Designing a nanobody against a Ralstonia OmpA family protein

The target is an OmpA family protein from Ralstonia, possibly a single domain of it.

Target sequence: MVDLSFAPGSAQLTTAERVKLVRLLEMIKEKWCPLEGVGVSSHVDATEAADAPARAALAKKRADEVVSELKAFGVPSHILYAESDKHVARPLPWTGIVEVEAVGGSYQMPCPSPQNEHGFHVPVGH

The binder is a 113-residue nanobody, numbered sequentially along its chain rather than by an antibody scheme.

Starting design: QVQLQESGGGLVQPGGSLRLSCAASGTNARLNYMGWYRQAPGKERELVASINSRGTTIYAESVEGRFTISRDNVKNTLYLQMNSLKPEDTAMYYCRDLVRGSWGQGTQVTVSS

The two are predicted to dock like this:
């Protein structure tokens, strides 16, 4: 799991946060056999936007930006899931964060699941 | 491949309590970032509460202070303790794995006088 921080009101990924994504993706390629899912969860609280529509819009923009980056790095779209909550309770212990979590199997090498062109071992279906 | 099965729904009077359970089973049936959703008739499915792999919880404004999400990583079971239930809490409640995108089949909660 990695936490990506955004400046107040911004949906732009900084270079520092892109480095966190690259590190996560390298760990995934080395350890997951197969990669079963990648979840993106974006939450915006009242400290960043005054009303629920504005909170939802910002949360969605952030989630979409992170999803776009994960796809560009070669995470298959069919195992990539995003959630951007519109009804976040009062101030969170941490704000302006998008959480990224990956899950998969840990077969001993060599992995029976084939790699895609970006190096991820993806499930071959039933 | 993870199967999620909810239980614990039912009919309850306003002000009452229920505890929902979601059992995860199958290959690699470990709990990840998990959530409870609900869908009332004619409405969109909405997030009620979530708990990440570190144990951090988030609640919808409408349920904060009344509902408590928790998890048992030994039993691979997610819980939702629902207290001070109101008629507007009437919905089908679903468990979801937010990393795999998996859904349970749902359990009905009906709050009526």
């Amino acid at each position: 799991m990695v936490d990506l921080s955004f400046a107040p009101g911004s949906a732009q990924l900084t270079t520092a946060e892109r480095v966190k994504l690259v590190r996560l993706l390298e760990m995934i390629k080395e350890k997951w056999c197969p990669l079963e899912g990648v979840g993106v969860s974006s939450h915006v609280d009242a400290t960043e936007a005054a009303d629920a529509p504005a909170r939802a819009a910002l949360a969605k923009k952030r989630a979409d930006e992170v999803v776009s980056e994960l796809k560009a790095f070669g995470v298959p779209s069919h195992i990539l899931y995003a959630e951007s909550d519109k009804h976040v309770a009062r101030p969170l212990p941490w704000t302006g964060i998008v959480e990224v979590e990956a899950v998969g199997g840990s077969y001993q090498m060599p992995c029976p699941s084939p790699q895609n062109e970006h190096g991820f071992h993806v499930p071959v279906g039933h | 491949q993870v199967q999620l099965q909810e239980s614990g729904g039912g009919l309850v009077q306003p002000g009452g309590s229920l505890r929902l359970s979601c059992a995860a089973s199958g290959t690699n049936a470990r709990l990840n970032y998990m959530g409870w959703y609900r869908q009332a008739p004619g409405k969109e499915r909405e997030l009620v509460a979530s708990i990440n792999s570190r144990g951090t919880t988030i609640y919808a404004e409408s349920v904060e202070g009344r509902f408590t999400i928790s998890r048992d990583n030994v039993k691979n079971t997610l819980y939702l303790q629902m207290n001070s239930l109101k008629p507007e809490d009437t919905a089908m409640y679903y468990c979801r794995d937010l990393v795999r995108g998996s859904w349970g089949q749902g359990t009905q909660v009906t709050v009526s006088s």

The site spans several target strands and their neighboring loops. The strands offer acidic residues (D3, E36, E83, E99, E101) beside small or nonpolar ones (G37, V38, G39, A102, V103), while the loops add M1, D85, K86, R90 and W94. The nanobody meets this surface with all three CDR loops and some framework.

Nothing here is measured in a lab: every structure and every outcome is a computed prediction. Each step mutates the best design so far, called the template, and is compared with it.

Step 1. What does S53N in CDR2 do?

Result: It is predicted to destabilize the complex greatly. Binder S53 hydrogen bonds to target E101, and with asparagine the model finds no convincing pose. Asparagine can also donate a hydrogen bond, so its extra size or different geometry may be the obstacle.

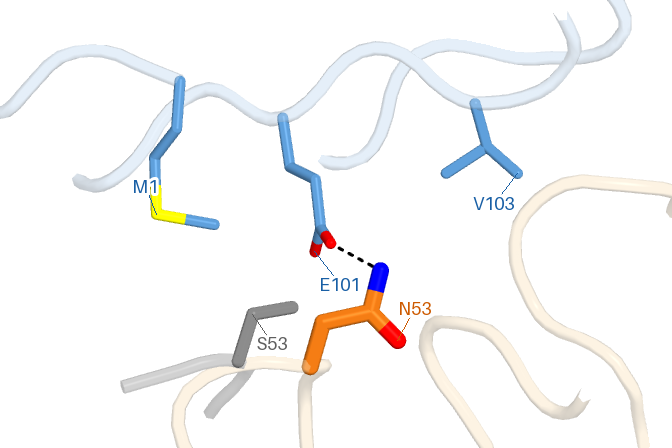
S53N near target M1, E101 and V103, with the old side chain gray, the new one orange and target residues blue. Only one of the repeated predictions is pictured each time, with dashes for its possible hydrogen bonds; the text follows the consensus of the predictions, so the two can differ.

Step 2. How do N32R in CDR1 and S53L fare together?

Result: Predicted affinity decreases sharply. In the template, binder N32 rests against target V103 and S53 bonds to target E101. The variant has no reliable placement. Leucine cannot replace serine's hydrogen bond, but the two mutations' effects cannot be separated.

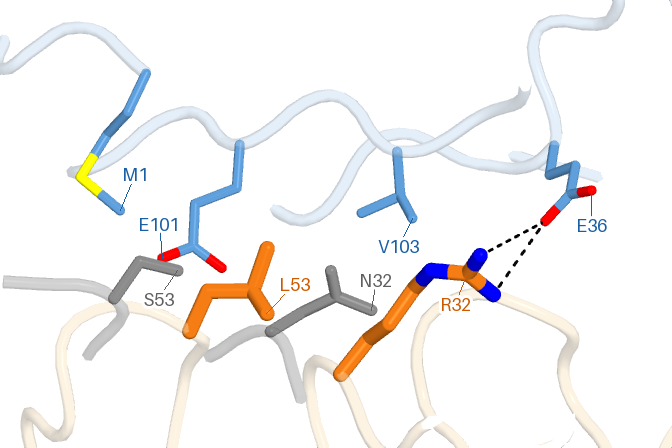
N32R and S53L near target M1, E36, E101 and V103.

Step 3. What about N52I with Y59T, both in CDR2?

Result: The variant is less likely to bind, by the model. Binder N52 hydrogen bonds to target E99, whereas I52 lies against target E83 in a shifted pose. Binder position 59 goes from grazing target V88 to grazing H87, and binder N32 and Y33 change partners. Losing a polar anchor could explain the shift, though neither mutation is isolated.

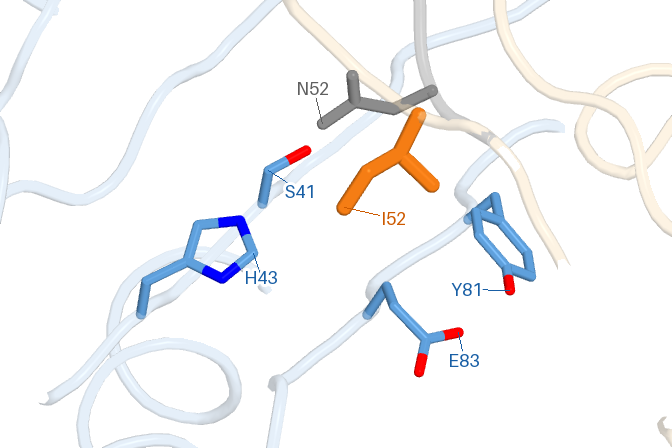
N52I near target S41, H43, Y81 and E83, with the old binder laid onto the new pose.

Step 4. What follows from S53F?

Result: A large predicted loss. Phenylalanine replaces the hydroxyl that bonds to target E101 with a bulky nonpolar ring, and no trustworthy pose emerges. Such a ring is probably a poor neighbor for the carboxylate.

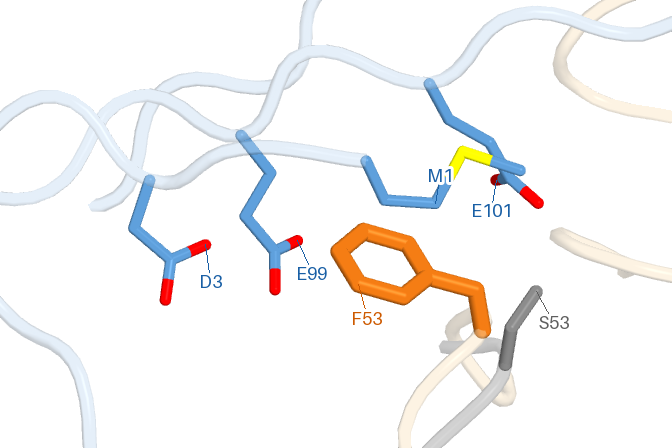
S53F near target M1, D3, E99 and E101.

Step 5. What happens with Y33N in CDR1 and V99L in CDR3?

Result: The pair is predicted to stabilize the complex and becomes the template. Binder Y33 packs against target S41 and E99 and hydrogen bonds to H43, E99 and E101; the smaller N33 bonds to target S41. Binder L99 keeps the backbone-to-backbone bond with target V38 and the packing on E101 and V103, but no longer packs against V38 or A102. Binder N32 also leaves target V103. These reduced contacts do not explain the gain.

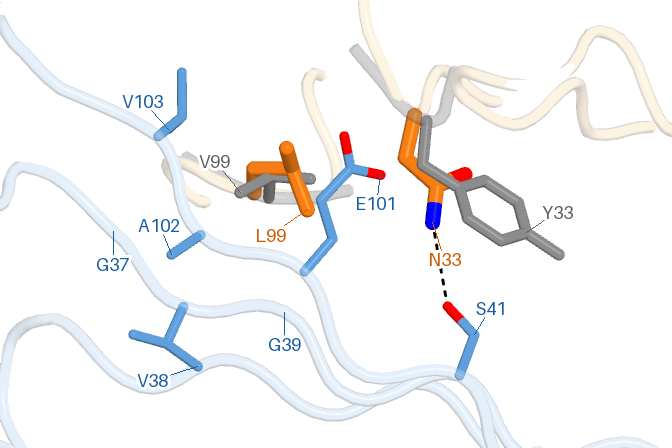
V99L and Y33N near target V38, S41, E101, A102 and V103.

Step 6. How does S53K combine with R96Y in CDR3?

Result: The model makes binding far less likely and cannot place the nanobody with confidence. The mutations remove binder S53's bond to target E101 and binder R96's salt bridge with target E83. Lysine complements the acidic surface in charge but may be too long here; either change could be responsible.

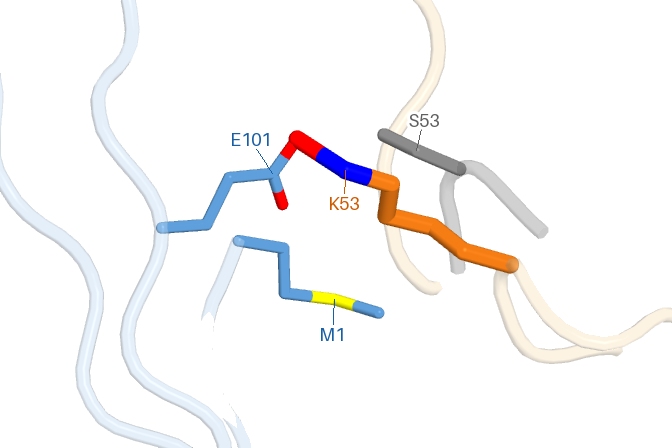
S53K near target M1 and E101.

Step 7. What is the effect of S53Y with L99K?

Result: Predicted affinity falls steeply, with no dependable pose. Tyrosine puts a ring where serine meets target E101. Lysine puts a charge where binder L99 packs against target E101 and V103. Both could be disruptive, and this step cannot divide the blame.

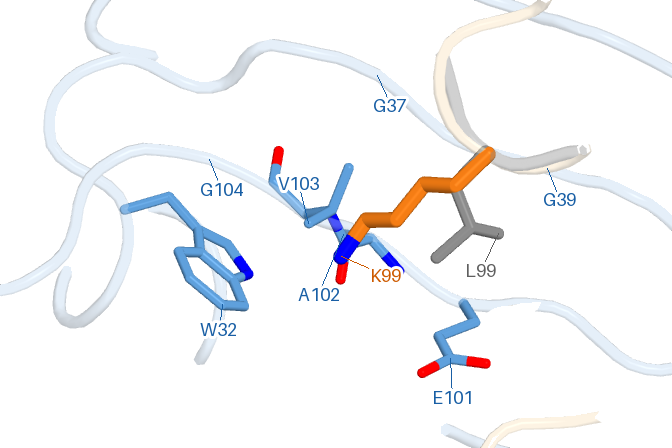
L99K near target G37, E101, A102 and V103, with the variant laid onto the earlier design's pose.

Step 8. What does R96F do by itself?

Result: It is predicted to destabilize the complex. The arginine's salt bridge with target E83 disappears, and phenylalanine finds no lasting partner. Binder L99 gains packing on target G39, which apparently does not make up for the missing charge pair.

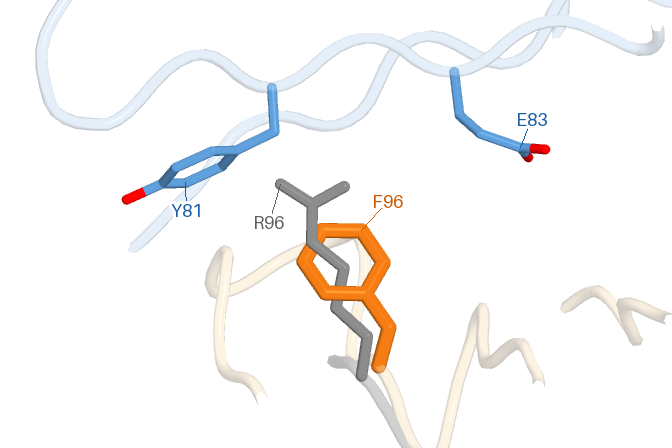
R96F near target Y81 and E83.

Step 9. And S53Y on its own?

Result: The predicted loss is large. A pose forms, but the tyrosine only brushes target E101. Binder N52 and R54 lose their packing on target M1, and framework Y37 loses its bond to target E83. A hydroxyl alone seems insufficient: it probably needs serine's short reach.

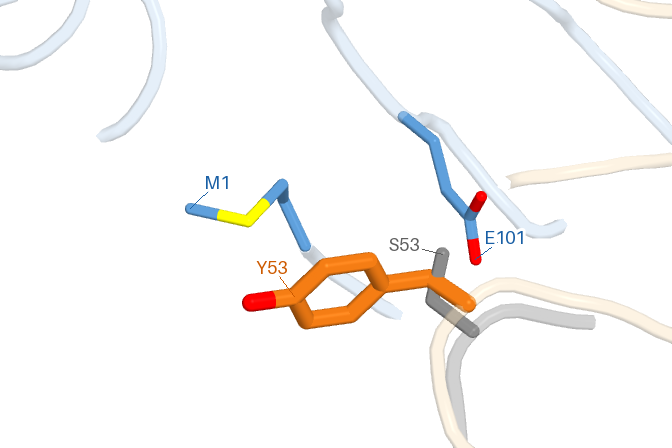
S53Y near target M1 and E101.

Step 10. How does Y59W in CDR2 change things?

Result: Predicted affinity increases, and the mutation is carried forward. In this template, binder Y59 makes a backbone-to-backbone bond with target A89. Tryptophan instead packs against target A89 and R90, while binder N52 loses its packing on target M1. The broader ring plausibly suits the alanine and the long arginine side chain of this loop.

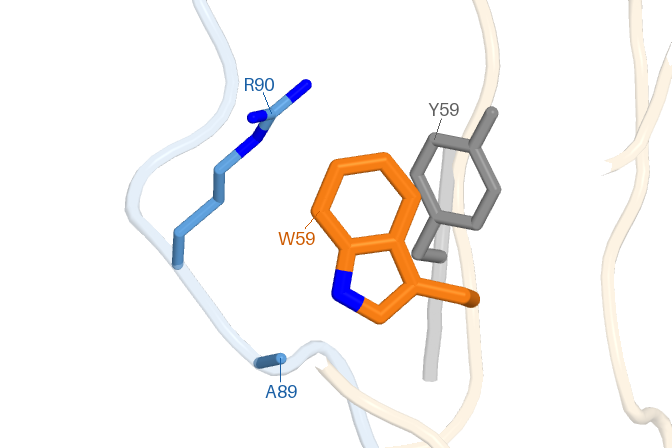
Y59W near target A89 and R90.

Step 11. What comes of L99V, which restores the starting residue?

Result: A predicted gain, giving a new template. Valine keeps the backbone bond with target V38 and packs against V38 and A102 as well as E101 and V103. Binder N32 returns to target V103, and the N33 backbone bonds to target E101, although binder N28 loses its bond to target E36 and W59 leaves target A89. The shorter side chain seems to fit these strands more closely. This suggests that Y33N supplied the gain in step 5, though the background now differs.

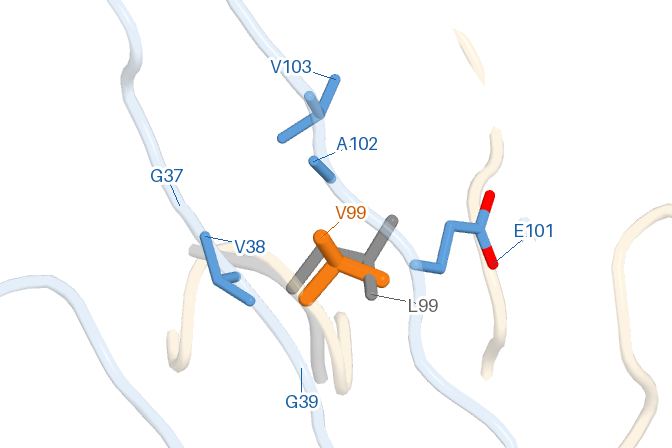
L99V near target V38, E101, A102 and V103.

Step 12. What about R100T in CDR3?

Result: The variant is much less likely to bind, by the model, and has no credible pose. Binder R100 forms a salt bridge with target E36, packs against V103 and bonds to Y81 through its backbone. Short, neutral threonine presumably cannot stand in for that side chain.

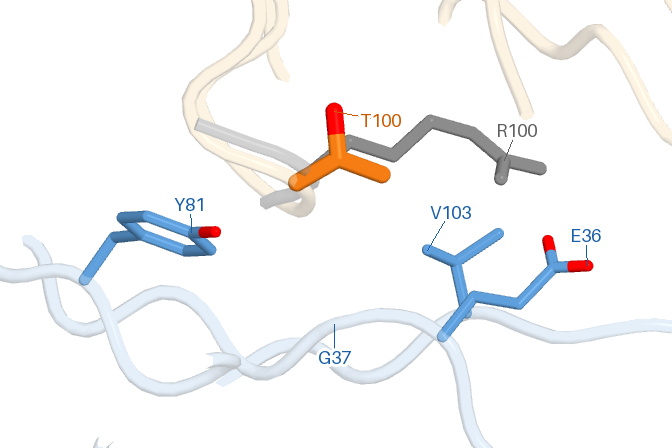
R100T near target E36, Y81 and V103, with the variant laid onto the earlier design's pose.

Step 13. What do N32G and, in CDR3, G101N do together?

Result: Predicted affinity is about unchanged, so the template stays. Binder position 32 gives up its packing on target V103, while binder position 101 goes from skimming target Y81 to packing against it. Binder I58 and W59 gain contacts with target R90 and A89, respectively. Binder Y37, V99 and R100 lose their hydrogen bonds to target E83, V38 and Y81. The gains and losses may cancel.

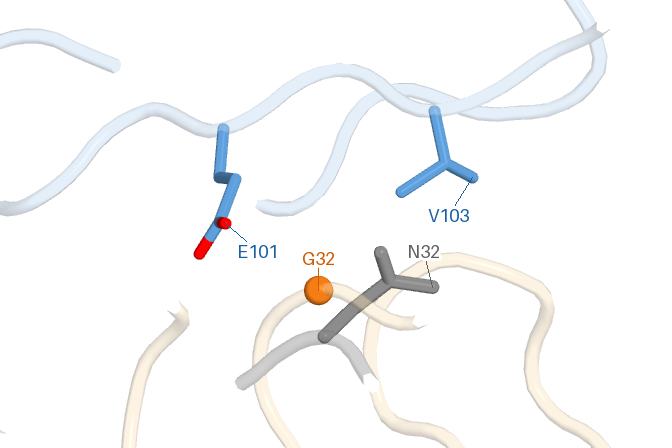
N32G near target E101 and V103.

Step 14. How does V99F fare?

Result: It is predicted to destabilize the complex severely, leaving no well-defined pose. Binder V99 nestles among target V38, E101, A102 and V103. Since even leucine does less well than valine here, the ring probably exceeds the available space.

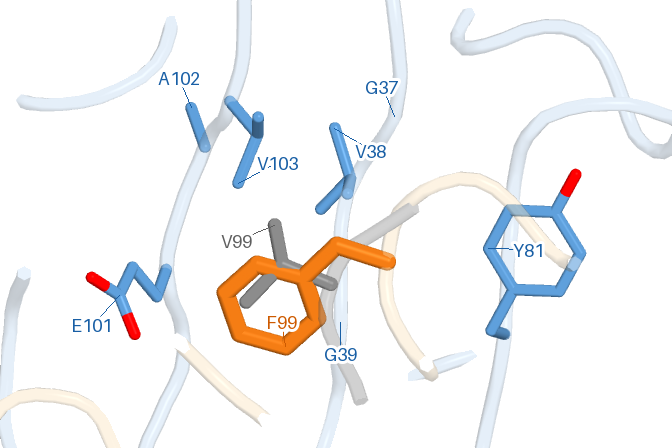
V99F near target V38, E101, A102 and V103.

Step 15. What follows from T56R in CDR2 with L98Y in CDR3?

Result: The pair is more likely to bind, by the model, and enters the template. Binder R56 keeps threonine's packing on target W94 and adds salt bridges with D3 and E99. Binder L98 only skims target G39, S41 and Y81, whereas Y98 packs against E83 and K86. Binder N33 switches its bond from target S41 to E99, and Y37 from target E83 to D85. Both charge pairing and added packing could help, and neither mutation is tested alone.

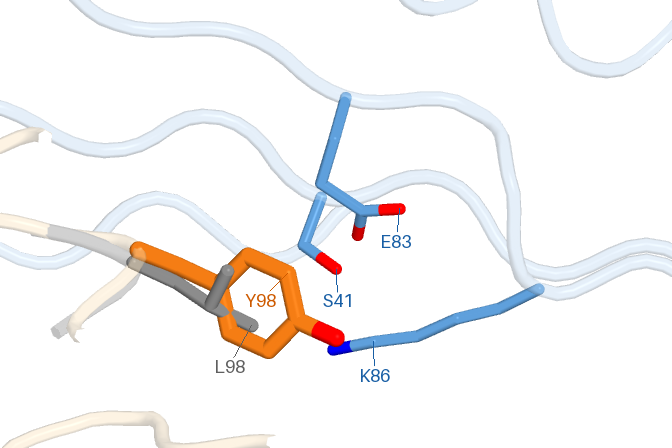
L98Y near target S41, E83 and K86.

Step 16. What is the effect of N52L?

Result: Predicted affinity drops heavily, and the model settles on no pose. Leucine is close to asparagine in size but cannot make its hydrogen bond to target E99. Together with step 3, this suggests that binder position 52 needs a polar group.

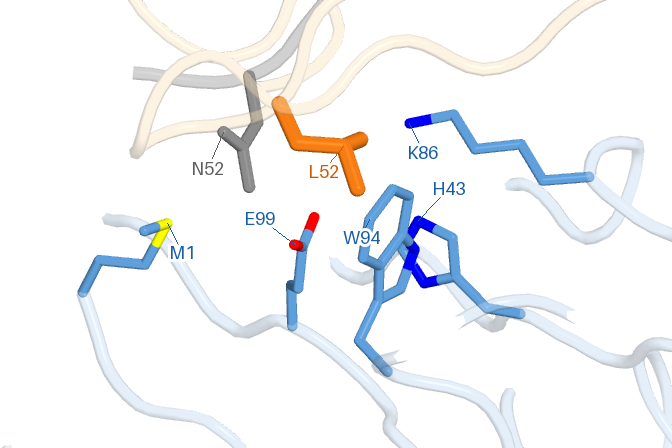
N52L near target H43, W94 and E99, with the variant laid onto the earlier design's pose.

Step 17. What does G101I do?

Result: A large predicted loss. Isoleucine packs against target Y81, which glycine hardly reaches. Binder N28 gains a bond to target E36 and V99 gains packing on G37, but V99 loses its backbone bond with target V38 and its packing on A102, and binder N33 loses its bond to target E99. A branched side chain may distort CDR3. However, the V38 bond also vanishes in step 13 without an overall loss, so it cannot be the whole explanation.

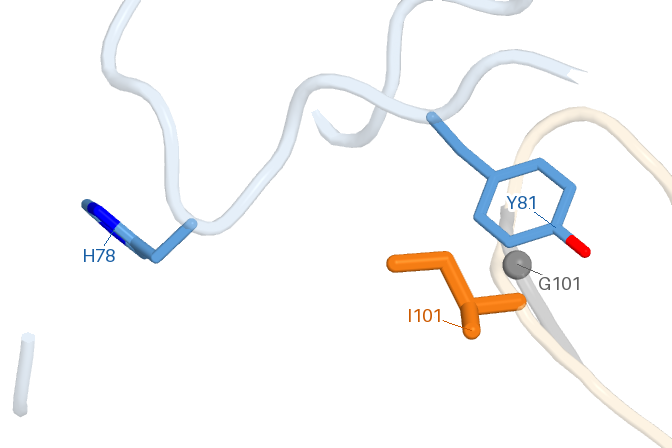
G101I near target H78 and Y81.

The best design overall is the template from step 15, carrying Y33N, T56R, Y59W and L98Y. Its interface is modelled with confidence, and it is predicted to be far more likely to bind than the starting design.

Final design: QVQLQESGGGLVQPGGSLRLSCAASGTNARLNNMGWYRQAPGKERELVASINSRGRTIWAESVEGRFTISRDNVKNTLYLQMNSLKPEDTAMYYCRDYVRGSWGQGTQVTVSS

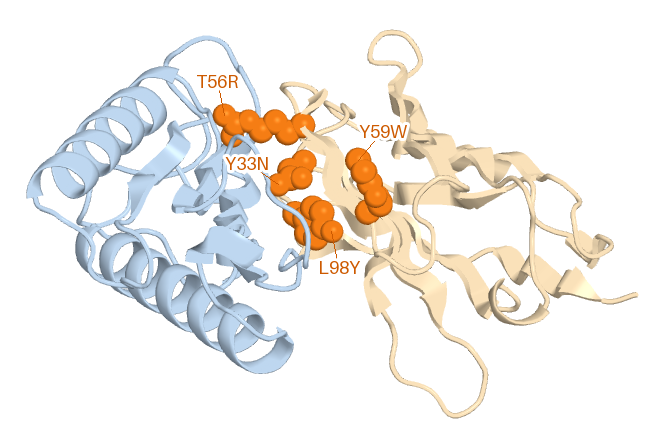
The final complex, with the target pale blue, the binder pale orange and side chains that differ from the start as orange spheres.

For this target, the predictions favor compact polar side chains facing the acidic strands: binder N52 and N33 at target E99, and binder S53 at target E101. They favor arginine where it can reach a carboxylate, with binder R100 at target E36, R54 at D3, and R56 at D3 and E99. Binder R96 also outperforms phenylalanine, though its salt bridge with target E83 is not among the final contacts.

Packing is best supplied by a small valine at binder position 99, against target V38, A102 and V103, and by aromatic rings farther out: binder W59 on target R90 and Y98 on target E83 and K86. The evidence for R56 and Y98 applies to them as a pair.

The predictions argue against anything larger than serine at binder position 53, hydrophobic replacements at 52, a ring at 99, a short neutral residue at 100, and isoleucine in place of glycine at 101.